Client: What is the target, and where does the binder sit?

Consultant: It is ribosome-binding factor A from Elusimicrobiota. The binder, a nanobody, is modelled against a mostly helical surface and neighbouring loops.

Client: The target sequence is: MIDRIKRLEALFLEEISTIISKMISTGSFKGFVTITGVRISKDLRTAQVRYSVFGSVEDRITTQEKLSILRSEIGAMLRHRLHLKRIPSFTFVYDDTPEKASKVETIFSVIEKEKNADK

The starting nanobody is: QVQLVESGGGSVQAGGSLRLSCAASGNTSGIIAMGWFRQGPGKEREGVASIWKLIDETYYTDSVKGRFTISQDNAKNTIYLQMNSLKPEDTAMYFCAGVDDSLFDEFSPEYYKYWGRGTQVTVSS

Consultant: Numbering is sequential along each chain, not by antibody convention. All structures and effects on binding here are computed, not measured.

Client: Round one puts aspartate in place of Leu54 and asparagine in place of Asp56, in CDR2. Leu54 nestles against target Met23, Ser28, Glu73 and Met77, with backbone hydrogen bonds to Thr26 and Ser28; Asp56 grazes Thr26. What happens?

Consultant: The pair ranks lower, with no reliable pose. Burying a charge among methionines is probably costly, though the mutations aren't separated.

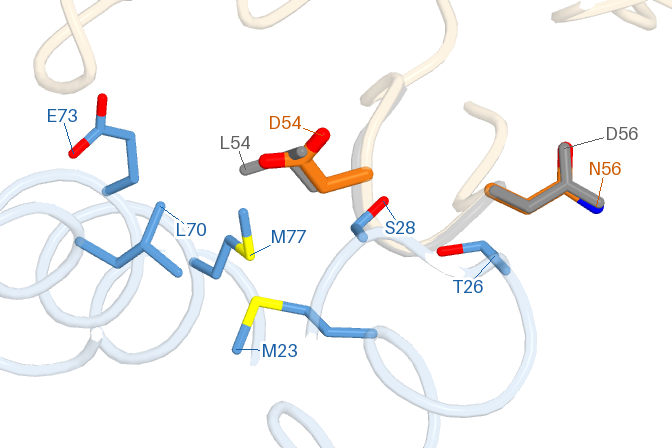
Aspartate 54 and asparagine 56 (orange) overlaid on the earlier pose, with old side chains in gray and target residues, including Met23, Glu73 and Met77, in blue. Dashes in these pictures mark polar contacts in a single prediction; some don't hold up in repeat predictions, and the text doesn't count them.

Client: What about glutamine in place of Ile32, which rests against target Glu73 from CDR1?

Consultant: That is predicted to be deleterious. The nanobody's placement becomes uncertain, perhaps because this spot suits a compact, nonpolar side chain.

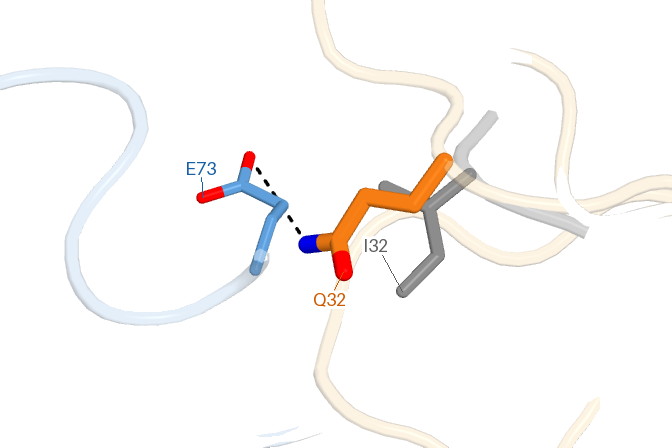
Glutamine in place of Ile32, beside target Glu73.

Client: And serine in place of Glu106, in CDR3? The glutamate packs against target His80 and hydrogen-bonds to it.

Consultant: The modelled interface improves, making this the current lead. Serine keeps the hydrogen bond without the packing, so a shorter side chain may reach the histidine more comfortably.

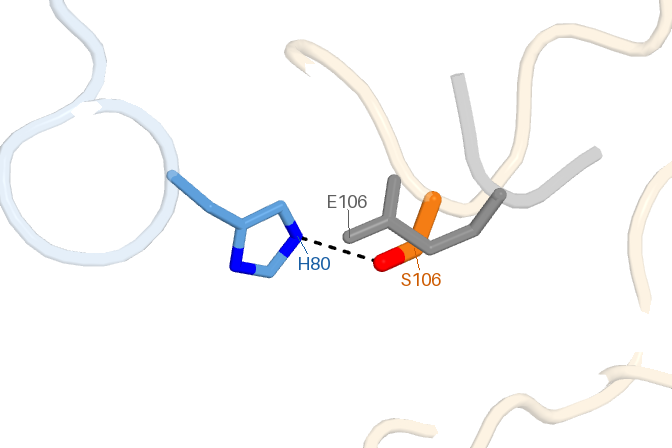
Serine in place of Glu106, beside target His80.

Client: Next come isoleucine in place of Ser102 and glutamate in place of Phe104, both in CDR3. The serine hydrogen-bonds to target Arg79; the phenylalanine lies against target His83, Leu84 and Lys85.

Consultant: This scores below the current lead, without a dependable pose. Losing either the hydrogen bond or the aromatic packing could be responsible.

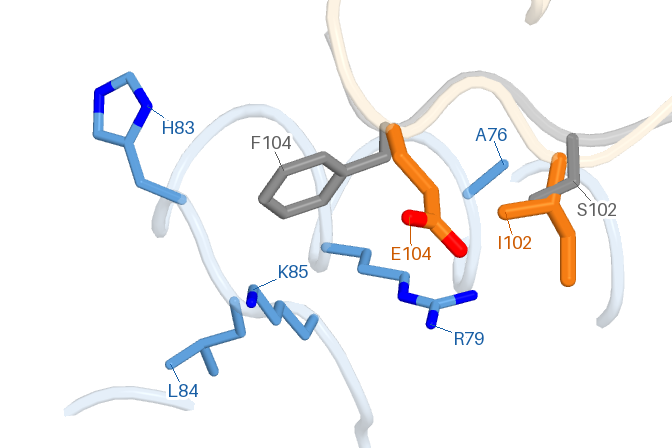
Isoleucine 102 and glutamate 104, with target Arg79, His83, Leu84 and Lys85.

Client: How about glutamate in place of Tyr59, in CDR2, with glutamine in place of Leu103, in CDR3? Tyr59 leans on target His80, while Leu103 only brushes target Ala76 and His80.

Consultant: The pair is predicted to be neutral and isn't kept. Glu59 hydrogen-bonds to His80, and Gln103 skims target Arg79. Binder Ile55 gains packing with target Ile19, but binder Glu57 loses its salt bridge to target Lys22, so gains and losses may cancel.

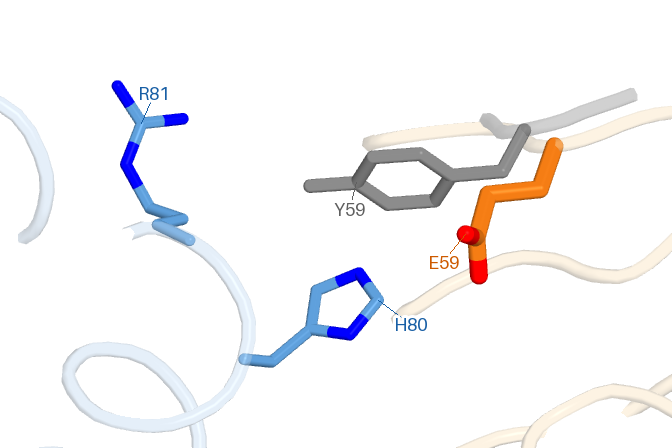
Glutamate in place of Tyr59, with target His80 and Arg81.

Client: What does glutamate in place of Phe104 do alone, removing the ring from target His83, Leu84 and Lys85?

Consultant: It ranks about level, and the current lead stays. Glu104 hardly reaches target His80 and Lys85, while binder Ile55 again picks up target Ile19. The ring seems dispensable, which casts suspicion on the isoleucine in round four.

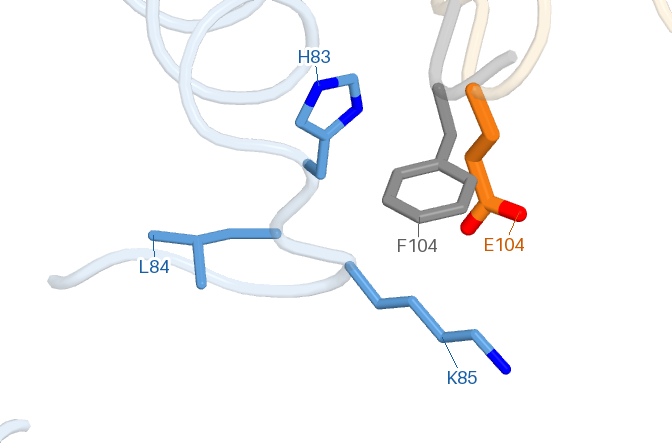
Glutamate in place of Phe104, with target His83, Leu84 and Lys85.

Client: Round seven has alanine in place of Ser102 and arginine in place of Asp105. In CDR3, Ser102 bonds to target Arg79, and Asp105 grazes target His80.

Consultant: The modelled interface deteriorates sharply, and no trustworthy pose emerges. Either the missing hydroxyl or the charge reversal near a basic surface might explain it.

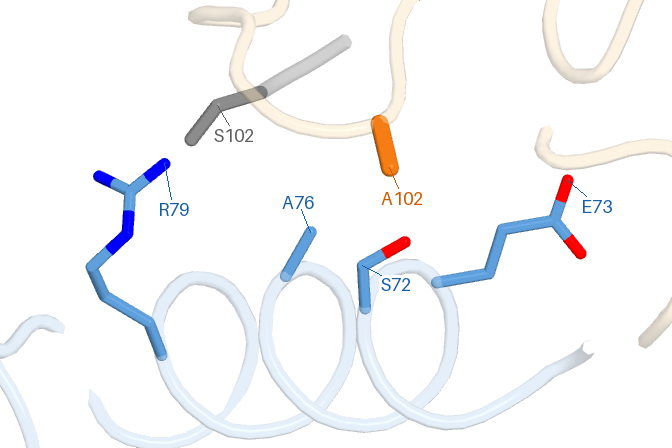
Alanine in place of Ser102, with target Ser72, Glu73, Ala76 and Arg79.

Client: And just isoleucine in place of Ser102, the partner of target Arg79?

Consultant: It ranks far lower, with no convincing placement. Isoleucine's side chain cannot hydrogen-bond and may crowd the helix. The contacts don't explain why round four suffered less.

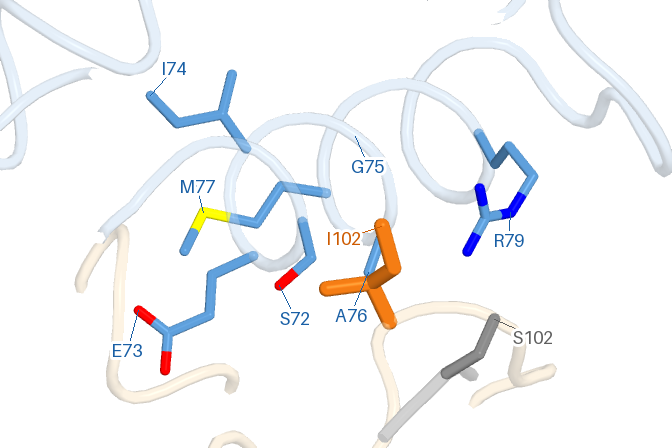
Isoleucine in place of Ser102, overlaid on the earlier pose near target Ala76 and Arg79.

Client: What about phenylalanine in place of Glu57, in CDR2, with tyrosine in place of Leu103? Glu57 forms salt bridges with target Lys22 and Arg81; Leu103 brushes target Ala76 and His80.

Consultant: Together they are predicted to be strongly deleterious, and the pose is unresolved. Losing the salt bridges is a plausible cause, though this round cannot apportion blame.

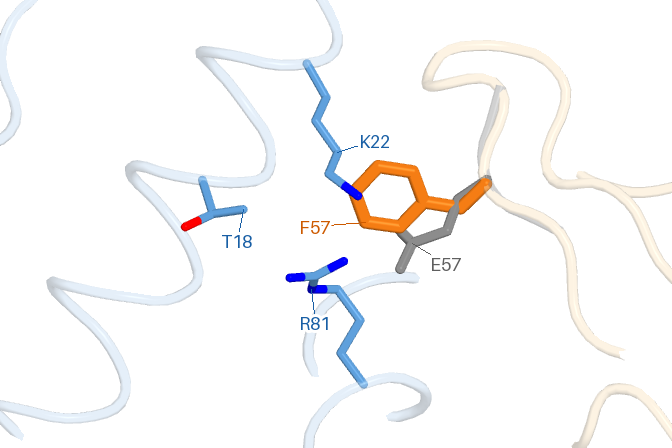
Phenylalanine in place of Glu57, overlaid on the earlier pose with target Thr18, Lys22 and Arg81.

Client: Now take arginine in place of Phe104 and aspartate in place of Ser106. Phe104 covers target His83, Leu84 and Lys85, and Ser106 hydrogen-bonds to target His80.

Consultant: This ranks higher and becomes the current lead. Asp106 keeps the bond and adds packing against His80, while Arg104 sits near the like charge of Lys85. The aspartate looks the likelier contributor, but neither mutation is isolated.

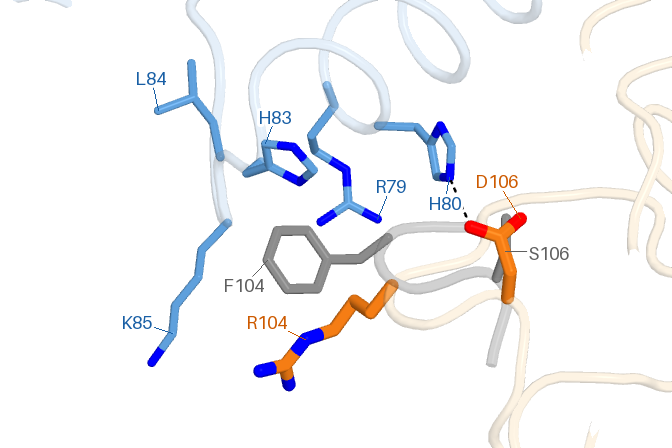
Arginine 104 and aspartate 106, with target His80, His83, Leu84 and Lys85.

Client: How does tyrosine in place of Leu103 fare alone? The leucine now lightly touches target Arg79 and His80.

Consultant: It scores about the same and isn't carried forward. Tyr103 packs against target Lys85, binder Arg104 no longer approaches that charge, and binder Asp101 hydrogen-bonds to target Ser72. Position 103 appears tolerant, pointing to the loss of Glu57 as round nine's problem.

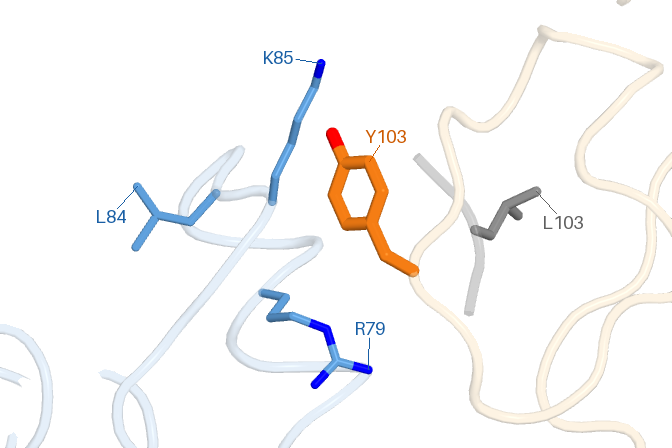
Tyrosine in place of Leu103, with target Arg79, Leu84 and Lys85.

Client: And valine in place of Ile32, which now makes only glancing contact with target Glu73 and Ala76?

Consultant: That is predicted to be beneficial, and it joins the current lead. Val32 packs against both residues. Binder Asp101 gains a salt bridge to target Arg79, and binder Ser102 packs against Ala76 and bonds to its backbone. The smaller side chain may let CDR3 settle closer.

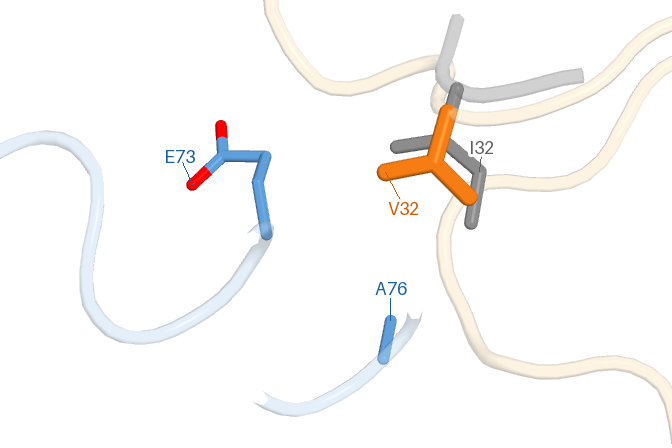
Valine in place of Ile32, with target Glu73 and Ala76.

Client: What of phenylalanine in place of Tyr59 with glutamate in place of Arg104? Tyr59 rests on target His80, and Arg104 lies against target Lys85 despite their like charges.

Consultant: The pair scores far below the current lead, with no reliable pose. Charge alone would favor glutamate, and both positions tolerated change earlier, so the cause is unclear.

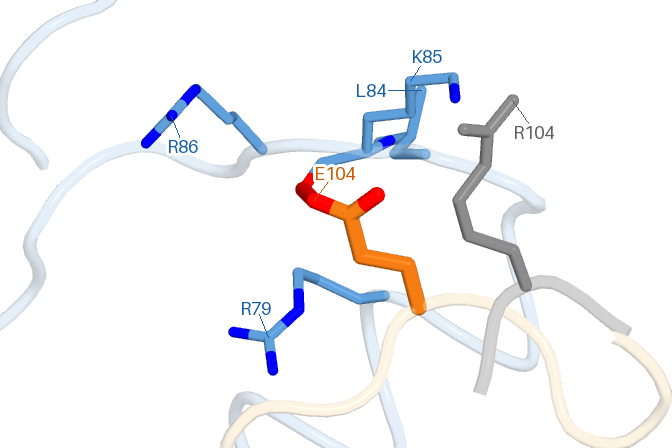
Glutamate in place of Arg104, with target Arg79, Leu84, Lys85 and Arg86.

Client: Round fourteen returns to isoleucine in place of Ser102. The serine now hydrogen-bonds to the target backbone at Ala76 and His80, and packs against Ala76 and Arg79.

Consultant: The modelled interface deteriorates greatly. Ile102 retains only the Ala76 packing, and binder Arg104 loses its packing with target Lys85. A small hydroxyl-bearing side chain seems to fit best.

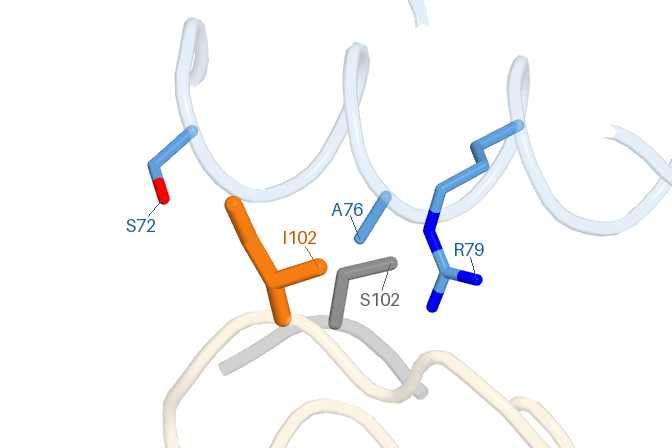
Isoleucine in place of Ser102, with the old binder overlaid on the new pose near target Ser72, Ala76 and Arg79.

Client: And glutamine in place of Asp106, which packs against and hydrogen-bonds to target His80?

Consultant: It ranks far lower. Gln106 keeps both interactions, but binder Asp101 loses its salt bridge, Ser102 loses its bond to target Ala76 and packing with target Arg79, and binder Arg104 nears Arg79's positive charge. Extra length may displace the loop, consistent with serine outranking glutamate here.

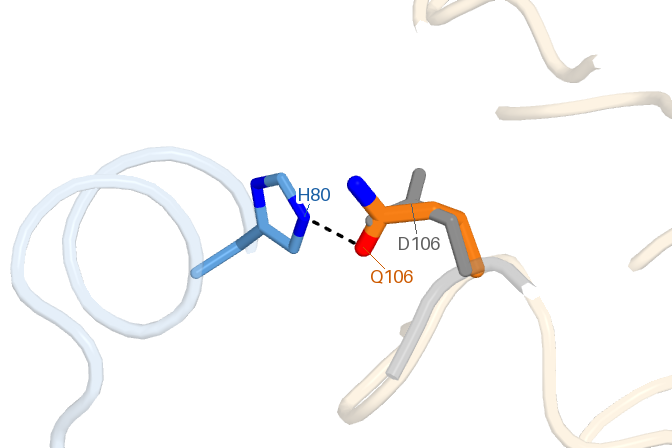
Glutamine in place of Asp106, beside target His80.

Client: Which design is best overall?

Consultant: The one from round twelve, with valine in place of Ile32, arginine in place of Phe104 and aspartate in place of Glu106. It ranks far higher than the start, and its predicted interface is moderately confident.

Its sequence is: QVQLVESGGGSVQAGGSLRLSCAASGNTSGIVAMGWFRQGPGKEREGVASIWKLIDETYYTDSVKGRFTISQDNAKNTIYLQMNSLKPEDTAMYFCAGVDDSLRDDFSPEYYKYWGRGTQVTVSS

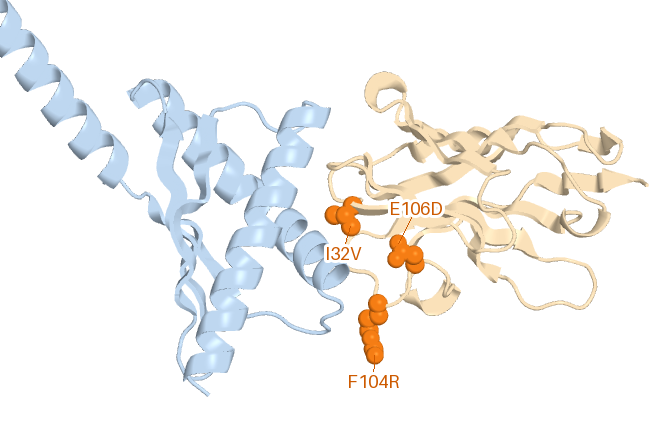
The final complex, with the target pale blue, the binder pale orange and side chains that differ from the start as orange spheres.

Client: So what does this target want from a binder?

Consultant: The predictions favor a hydrophobic CDR2, with Trp52, Leu54 and Ile55 around target Met77, flanked by an acidic residue at 57 for target Lys22 and Arg81. Trp52 and Ile55 are never varied, so their case rests on contacts alone. Binder Trp52, Tyr59 and a short polar residue at 106 surround target His80. A small nonpolar residue at 32 suits target Glu73 and Ala76, while binder Asp101 and Ser102 engage target Arg79.

Binder position 103 looks permissive, and 104 may depend on its surroundings. The predictions discourage glutamine at 32, bulk at 102 and length at 106 and, less certainly, a charge at 54 or losing the acid at 57.